Side chains at the interface of a DmdR2 minibinder

The surface of DmdR2 covered by this 74-residue minibinder is mostly helical, with leucines, valines, an isoleucine and a tryptophan lying among charged side chains. The binder meets it with its first and third helices. All structures here are computer models, and every effect on binding is predicted from them rather than measured.

The target sequence is: MSRLIDTTEMYLRTVLELEEEGVVPLRARIAEHLDQSGPTVSQTVARMERDGLLRIAADRHLELTDTGRRLATRVMRKHRLAECLLVDVIGLEWEQVHAEACRWEHVMSEAVERRLLRLLRHPTESPYGNPIPGLEELGGANPAAPRPSAPAPAPAAGSTVSLGDLLPGPDGVSAVVRRIGEPVQADGGLLVTLRRAGVRPGAVVRVTPWPGGVTVGSGGRTARLPARTAAHVFVAPL

The starting binder is: EEETEEEKKSKRLLAKIIKVLNKKAFELALKMGEVGEEDEESFIVDNLDSKDIDELHDILFKSLDRYIEIREKQ

Backbone model:
């Protein structure tokens, strides 16, 4: 059913995405993300392991090799540069951008990337607040330190946490939105809902508990986010 | 030969993006005095709806390159 332009690149990007979101990269997670059967995913992962792109650890999580990480980084870089072009130059609606970027990431040449860097004045983050990785390879502006390859075991004090890990009391917590993760970007209806509730990178929002997750919003506009969605919206509590 | 609904949606979006890029390129070239209003049709790519996905991507990146080149002359 699902057709992938480049299966290996999609898997590599998916593992990198899971790492960014703090989700253990299991084959089951790839199956969910890419709408593929367990046997299909296992076959593809086995091939990628033979090709030296990833390995299956003893606890069955997937680890990118150095080669696999370089390729995954290039795919995500192309993805996020495409998002910047589509929002900042083309003017597509925020919620329509991810699907096209997912296609462009497999066909964009490095020569085009270098020209995009100049045109866009060396962006360091996507329109959703996600860092653009691997920019040093293109000879552009140096981004901040690379994102960690694995999730931290515990949240750092005064640092960015997901709404799913934020444990607001009944009175709620104010926070600054830092980034909106890739799984949320894939749902255009959800992006519209978040935008209408004032949930955008840099916005100050109020987060209150709700039995199925959190309520988040700004200026009296709110969105109810189930826990699974809240896990992919990242904030810095105030 | 048969296109999925997803492929049709992607083609329509690509065609829209190509048109936006070519319009921007023309408007900038006109503002810079490099072309006249009569030159607008030379920036339009005909028959976008008859192209396949790969053709549309080739056209897209050509349109992007042209727009960037004009921007860089400024």
């Amino acid at each position: 059913m699902s057709r992938l332009i480049d299966t290996t690149e999609m898997y590599l990007r998916t593992v990198l995405e899971l790492e960014e979101e703090g989700v253990v990269p299991l084959r089951a997670r790839i199956a969910e993300h890419l709408d593929q059967s367990g046997p299909t995913v296992s076959q593809t992962v086995a091939r990628m392991e033979r090709d030296g792109l990833l390995r299956i650890a003893a606890d069955r999580h997937l680890e990118l090799t150095d080669t696999g990480r370089r390729l995954a980084t290039r795919v995500m870089r192309k993805h996020r540069l495409a998002e910047c072009l589509l929002v900042d130059v083309i003017g597509l609606e925020w919620e329509q951008v991810h699907a096209e970027a997912c296609r462009w990431e497999h066909v964009m040449s490095e020569a085009v990337e270098r020209r995009l860097l100049r045109l866009l004045r060396h962006p360091t983050e996507s329109p959703y607040g996600n860092p653009i990785p691997g920019l040093e390879e293109l000879g552009g502006a140096n981004p901040a330190a690379p994102r960690p390859s694995a999730p931290a075991p515990a949240p750092a004090a005064g640092s960015t946490v997901s709404l799913g890990d934020l444990l607001p009391g009944p009175d709620g917590v104010s926070a600054v939105v830092r980034r909106i993760g890739e799984p949320v970007q894939a749902d255009g209806g959800l992006l519209v809902t978040l935008r209408r509730a004032g949930v955008r990178p840099g916005a100050v929002v109020r987060v209150t508990p709700w039995p199925g997750g959190v309520t988040v919003g700004s200026g009296g506009r709110t969105a109810r986010l189930p826990a699974r969605t809240a896990a992919h919206v990242f904030v810095a509590p105030l | 030969e048969e296109e999925t609904e997803e492929e049709k949606k992607s083609k329509r979006l690509l065609a829209k993006i190509i048109k936006v890029l070519n319009k921007k390129a023309f408007e900038l070239a006109l503002k810079m005095g490099e072309v006249g209003e009569e030159d607008e049709e030379s920036f339009i790519v005909d028959n976008l709806d008859s192209k396949d996905i790969d053709e549309l991507h080739d056209i897209l990146f050509k349109s992007l390159d042209r727009y960037i080149e004009i921007r860089e002359k400024q």

Each variant is made from the best design so far, called the parent, and compared with it.

What do S10D and E72P do together? Binder S10, in helix 1, grazes target E100 and R103, while E72, in helix 3, forms a salt bridge with target R118. The result is a large predicted loss, and the model cannot place the binder reliably. Proline removes the bridging charge and may disturb the helix, while aspartate may repel E100, but their effects cannot be separated.

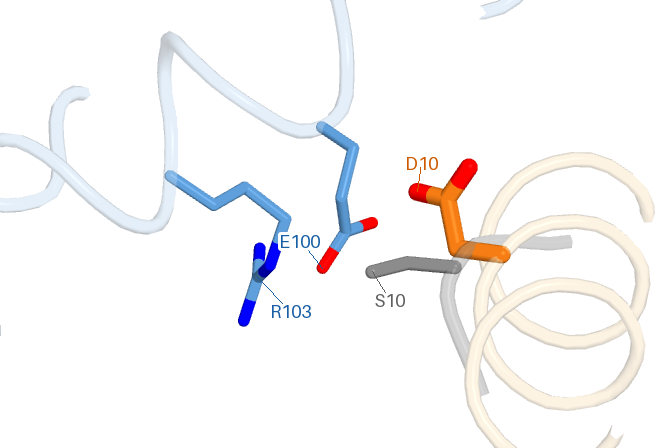
S10D is shown beside target E100 and R103, with the old side chain gray, the new one orange and target residues blue. In every panel, a dashed line is a polar contact in that particular model; the description keeps to bonds found in a majority of the models.

Does V45Y change anything? Binder V45 sits in a loop and has no lasting contact with the target. The replacement is predicted to be harmless but no help, so the parent stays. Binder L13 picks up target W104, but the tyrosine itself finds no partner, which probably explains the indifference.

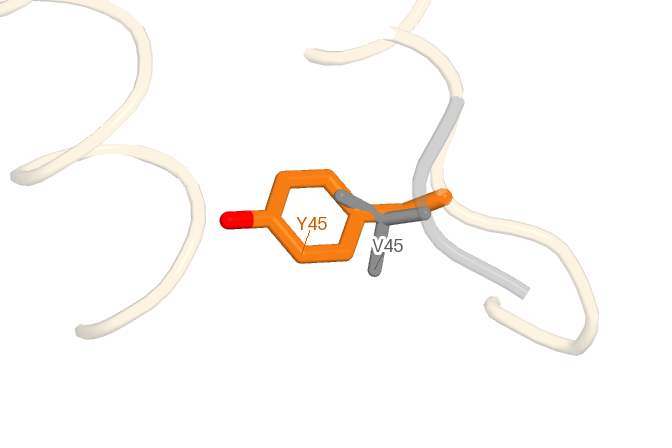
V45Y is shown with no target residue near enough to draw.

How does L64Y fare alongside E72Q? In helix 3, binder L64 rests against target L116, and E72 pairs with target R118. This variant is a much poorer predicted binder, with no dependable placement on the target. Tyrosine may be too bulky for the leucine's space, and glutamine gives up a charge pair; either could be responsible.

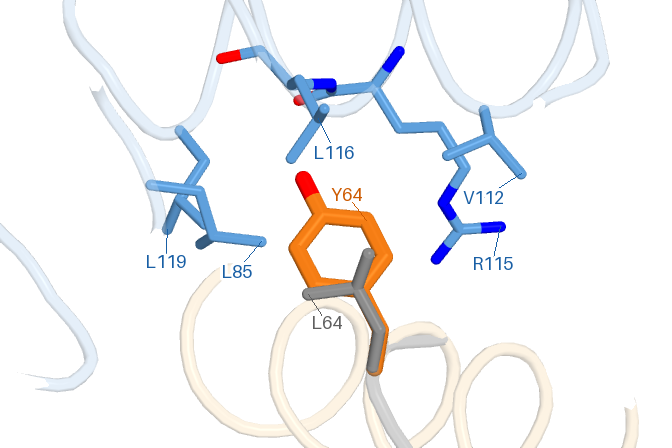
L64Y is shown on the parent's pose among target L85, V112, R115, L116 and L119.

What follows from I53Y with R71L? Both are in helix 3, where binder I53 has no consistent target contact and R71 touches target L119 while lying near the positive charge of target R121. The pair brings a large predicted gain and becomes the parent. Y53 reaches target L4 and V107, and L71 only brushes L119. Binder S10 also gains target L4, and binder I68 gains target R118. The ring may extend the interface while the leucine relieves charge repulsion, though neither replacement is tested alone.

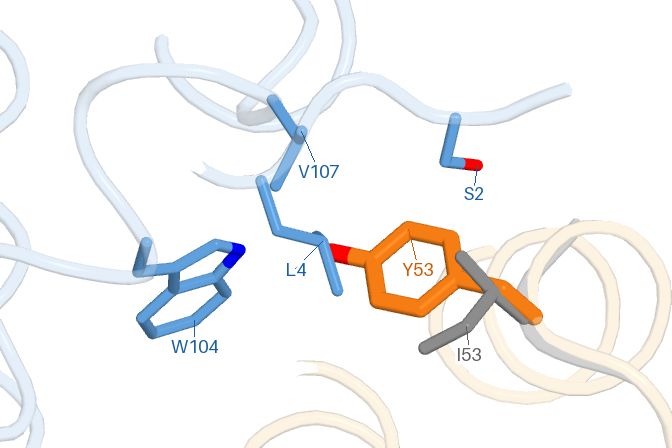
I53Y is shown with target S2, L4, W104 and V107.

What is the effect of I17T? Binder I17, in helix 1, nestles among target L85, L86, I90 and W104. Predicted affinity is much lower. Threonine keeps only I90, and binder Y53 loses target V107. A smaller, more polar side chain probably leaves this hydrophobic patch poorly filled.

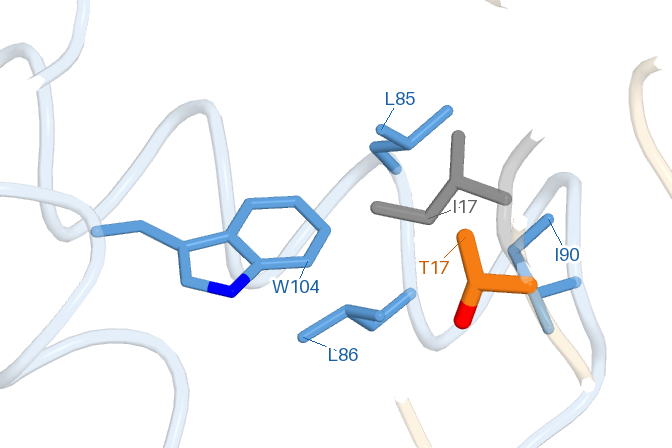
I17T is shown with target L85, L86, I90 and W104.

How does the interface respond to L60E? Binder L60, in helix 3, lies against target W104. By the model, the variant is far less likely to bind, and no reliable bound arrangement emerges. The likely cost is pressing a charged group, which prefers water, against a nonpolar surface.

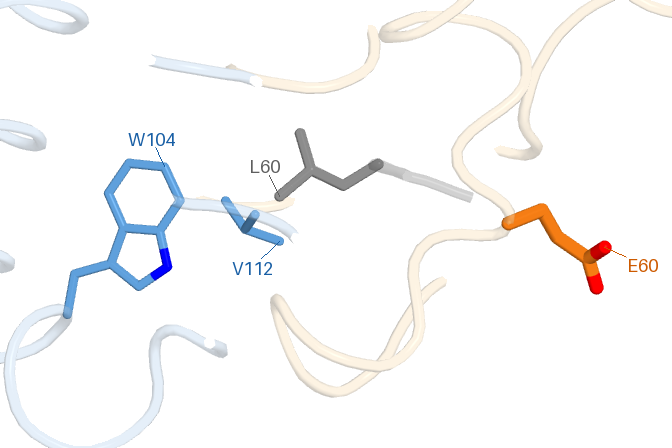
L60E is shown on the parent's pose beside target W104 and V112.

What about L60V combined with E72W? These alter the binder leucine next to target W104 and the glutamate paired with target R118. The predicted loss is large. V60 still touches W104 and W72 leans on R118, but the salt bridge is gone and the binder shifts, with helix 1 gaining contacts at target L92 and E100 and giving up others at L4 and R103. The lost charge pair could be to blame, as could valine's shorter reach and weaker preference for helices.

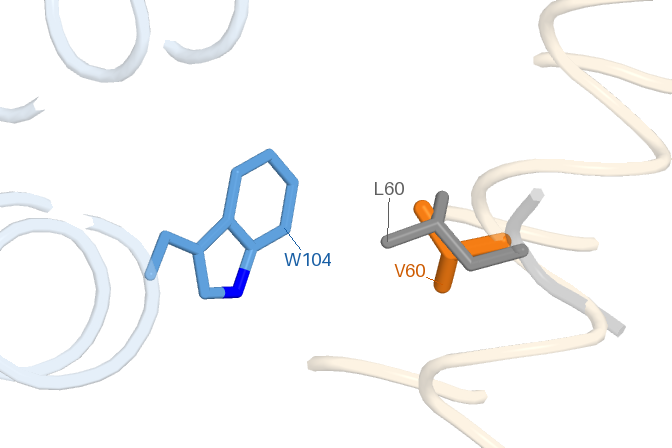
L60V is shown next to target W104.

Where do I17R and E72Y lead? Binder I17 occupies the patch of target L85, L86, I90 and W104, and E72 bridges to target R118. Together the replacements are predicted to be very harmful, and the model finds no convincing way to seat the binder. A long, charged arginine in that oily patch is a plausible cause, although the bridging glutamate is removed too.

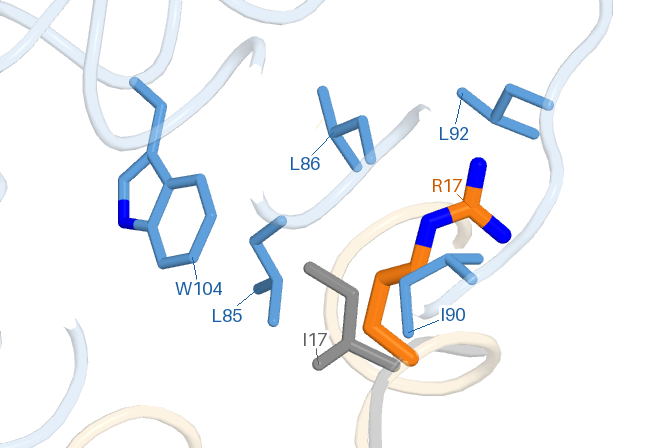
I17R is shown on the parent's pose among target L85, L86, I90, L92 and W104.

What happens with Y53L and D65E? Binder Y53 contacts target L4 and V107, while D65, also in helix 3, lies against target R115 and forms a salt bridge with it. Predicted affinity is far lower. E65 keeps the bridge, but L53 has no lasting contact, the binder moves, and its E6 loses a salt bridge to target R103. This fits a useful role for the tyrosine, though the longer acid at 65 may contribute to the shift.

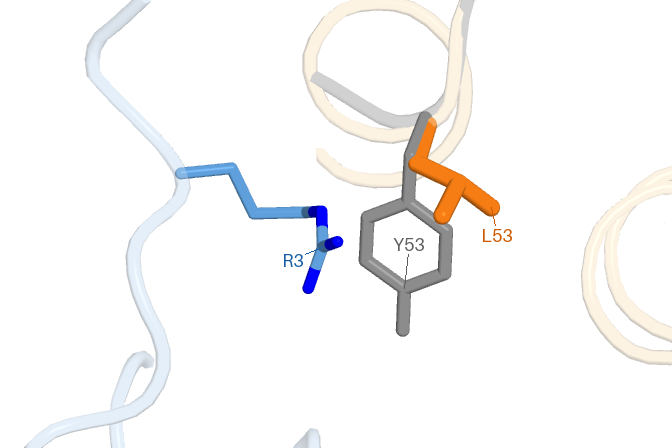
Y53L is shown with target R3.

How do F61Y and D65W compare with the parent? Binder F61, in helix 3, sits against target A111, V112 and R115, and D65 pairs with that same arginine. The variant is a far poorer predicted binder. In a shifted pose, W65 takes over the phenylalanine's partners, while Y61 only skims target V107 and M108. The added bulk may push the helix out of position, and the salt bridge is lost as well.

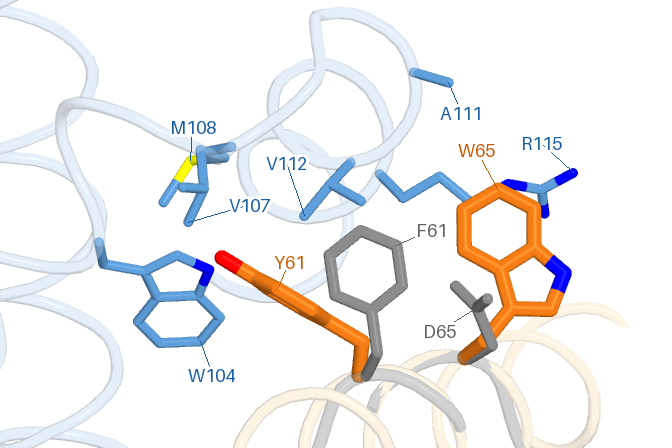
F61Y and D65W are shown with target W104, V107, M108, A111, V112 and R115.

What comes of Y53F with L64Q? In this parent, binder Y53 meets target L4 and V107, and L64 meets target R115. The model gives a large predicted loss. Q64 still touches R115, but F53 has no steady partner and binder S10 loses target L4. The tyrosine hydroxyl may help position the ring, or glutamine may be too polar for its surroundings; the pair leaves this open.

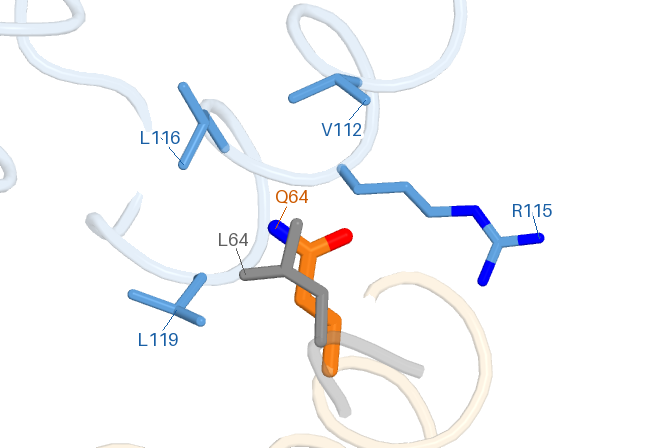
L64Q is shown with target V112, R115, L116 and L119.

What does I17S do? It puts a small polar residue where the binder's isoleucine touches target L85, L86, I90 and W104. Predicted affinity is lower. Serine retains only I90, and the binder shifts, gaining contacts that include a hydrogen bond from its S10 to target E100. Poor filling of the patch again seems likely. The new contacts might explain why the loss is milder than with threonine, but that is uncertain.

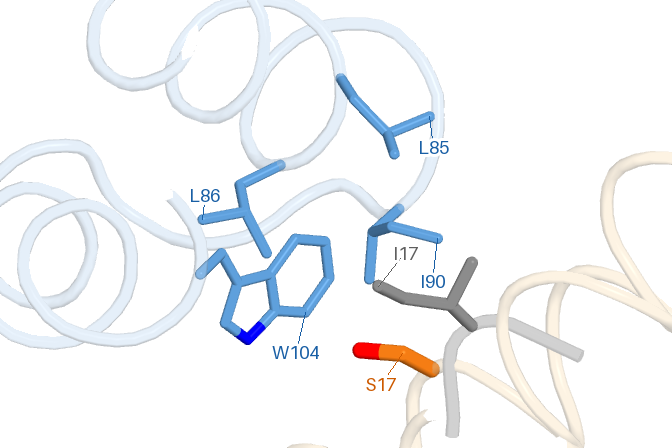
I17S is shown with target L85, L86, I90 and W104.

Does V20I make a difference? Binder V20, in helix 1, touches target I90. The replacement is predicted to be very harmful. Isoleucine still meets I90, but neighboring binder I17 loses target L86. The extra carbon may disturb the fit nearby, although so small a contact change hardly explains the size of the loss.

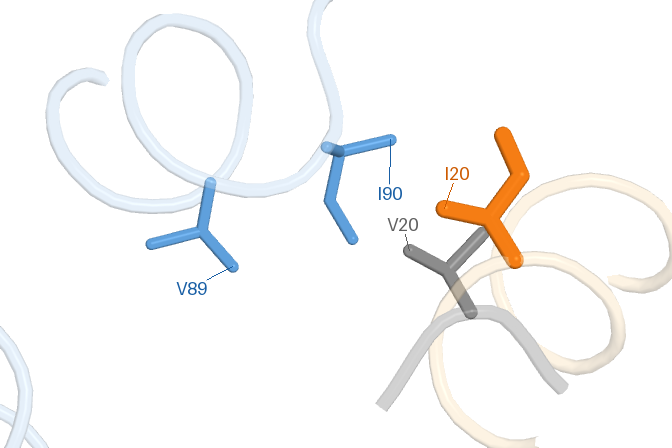
V20I is shown beside target V89 and I90.

How does I17V fare? It shortens the binder side chain facing target L85, L86, I90 and W104 while keeping it nonpolar. This variant is much less likely to bind, by the model. Valine holds I90 and W104 but misses both leucines, and binder K9 and S10 lose target R103 and L4, respectively. Hydrophobic character alone appears insufficient here without the reach of isoleucine.

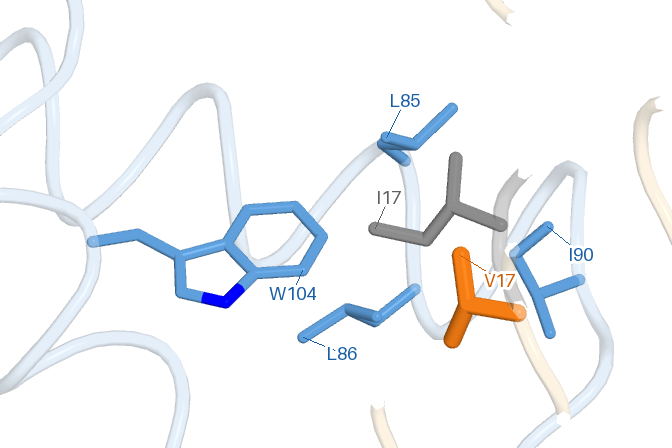
I17V is shown with target L85, L86, I90 and W104.

What is the effect of F61I? The binder's phenylalanine lies against target A111, V112 and R115. The variant is a better predicted binder and becomes the parent. Isoleucine keeps the same partners, while binder H57 gains target S109 and binder L60 gains target V112. A more compact hydrophobic side chain may let this part of helix 3 settle closer.

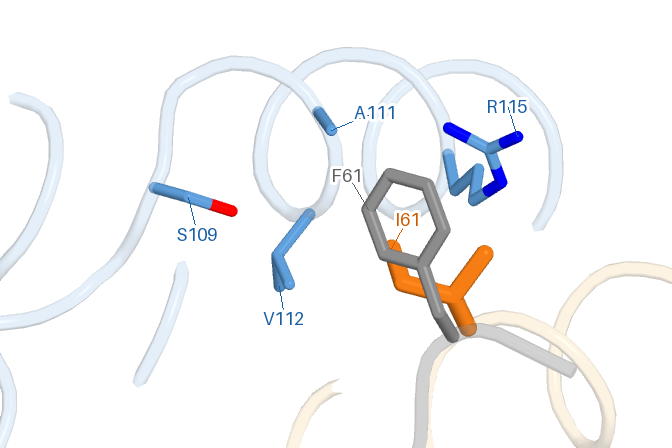
F61I is shown with target S109, A111, V112 and R115.

What about K16M? Binder K16, in helix 1, lies along target I90 and L92. Predicted affinity is about the same, and the parent is kept. Methionine touches only I90, while binder Y53 gains contact with target M1 and L4. Both lysine and methionine offer a flexible nonpolar stretch, which may be all that I90 needs from this position.

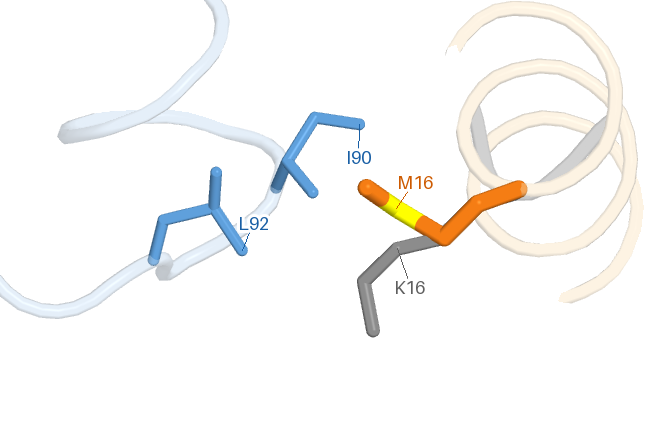
K16M is shown beside target I90 and L92.

How does the design respond to L13Y? Binder L13, in helix 1, contacts target E100 and W104. The replacement brings a predicted loss. Tyrosine keeps E100 but trades W104 for target L86, and binder E6, K16 and I17 lose target I5, L92 and L85, respectively. The larger ring probably disturbs the seating of its helix.

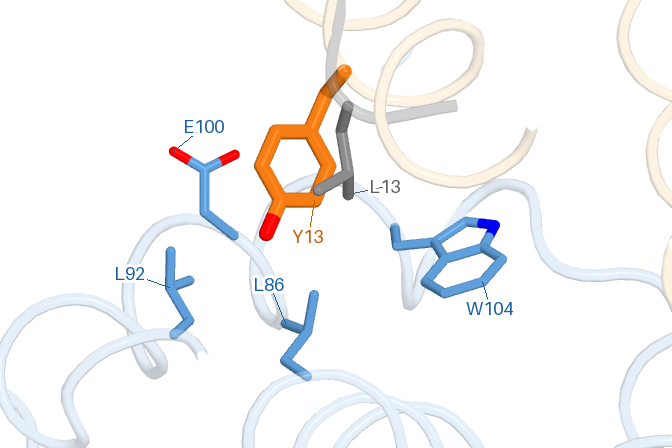
L13Y is shown with target L86, L92, E100 and W104.

The best design overall carries I53Y, F61I and R71L. It is a far better predicted binder than the start, and its interface is modelled with confidence.

Its sequence is: EEETEEEKKSKRLLAKIIKVLNKKAFELALKMGEVGEEDEESFIVDNLDSKDYDELHDILIKSLDRYIEILEKQ

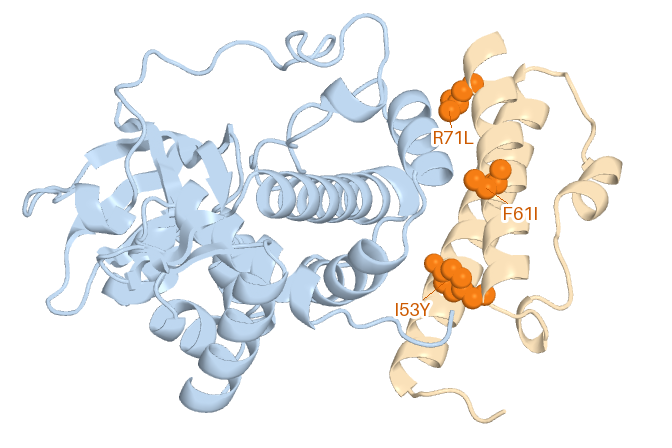
The whole final complex is shown with the target pale blue, the binder pale orange and the side chains that differ from the start as orange spheres.

What, then, does this target want from a binder? On helix 1, the predictions favor closely fitted aliphatic side chains. Isoleucine at binder position 17 spans target L85, L86, I90 and W104, and smaller residues do worse whether polar or not. Nearby, valine is preferred to isoleucine at 20 and leucine to tyrosine at 13. Position 16 accepts lysine or methionine, and loop position 45 accepts valine or tyrosine.

On helix 3, the predictions favor isoleucine over phenylalanine at 61, against target A111, V112 and R115, with leucine at 60. Less certainly, because the evidence comes from paired replacements, they favor tyrosine at 53 near target V107, leucines at 64 and 71, and binder D65 and E72 for salt bridges to target R115 and R118. They argue against putting charge into the hydrophobic center, removing those bridges, or adding bulk where the two surfaces already meet closely.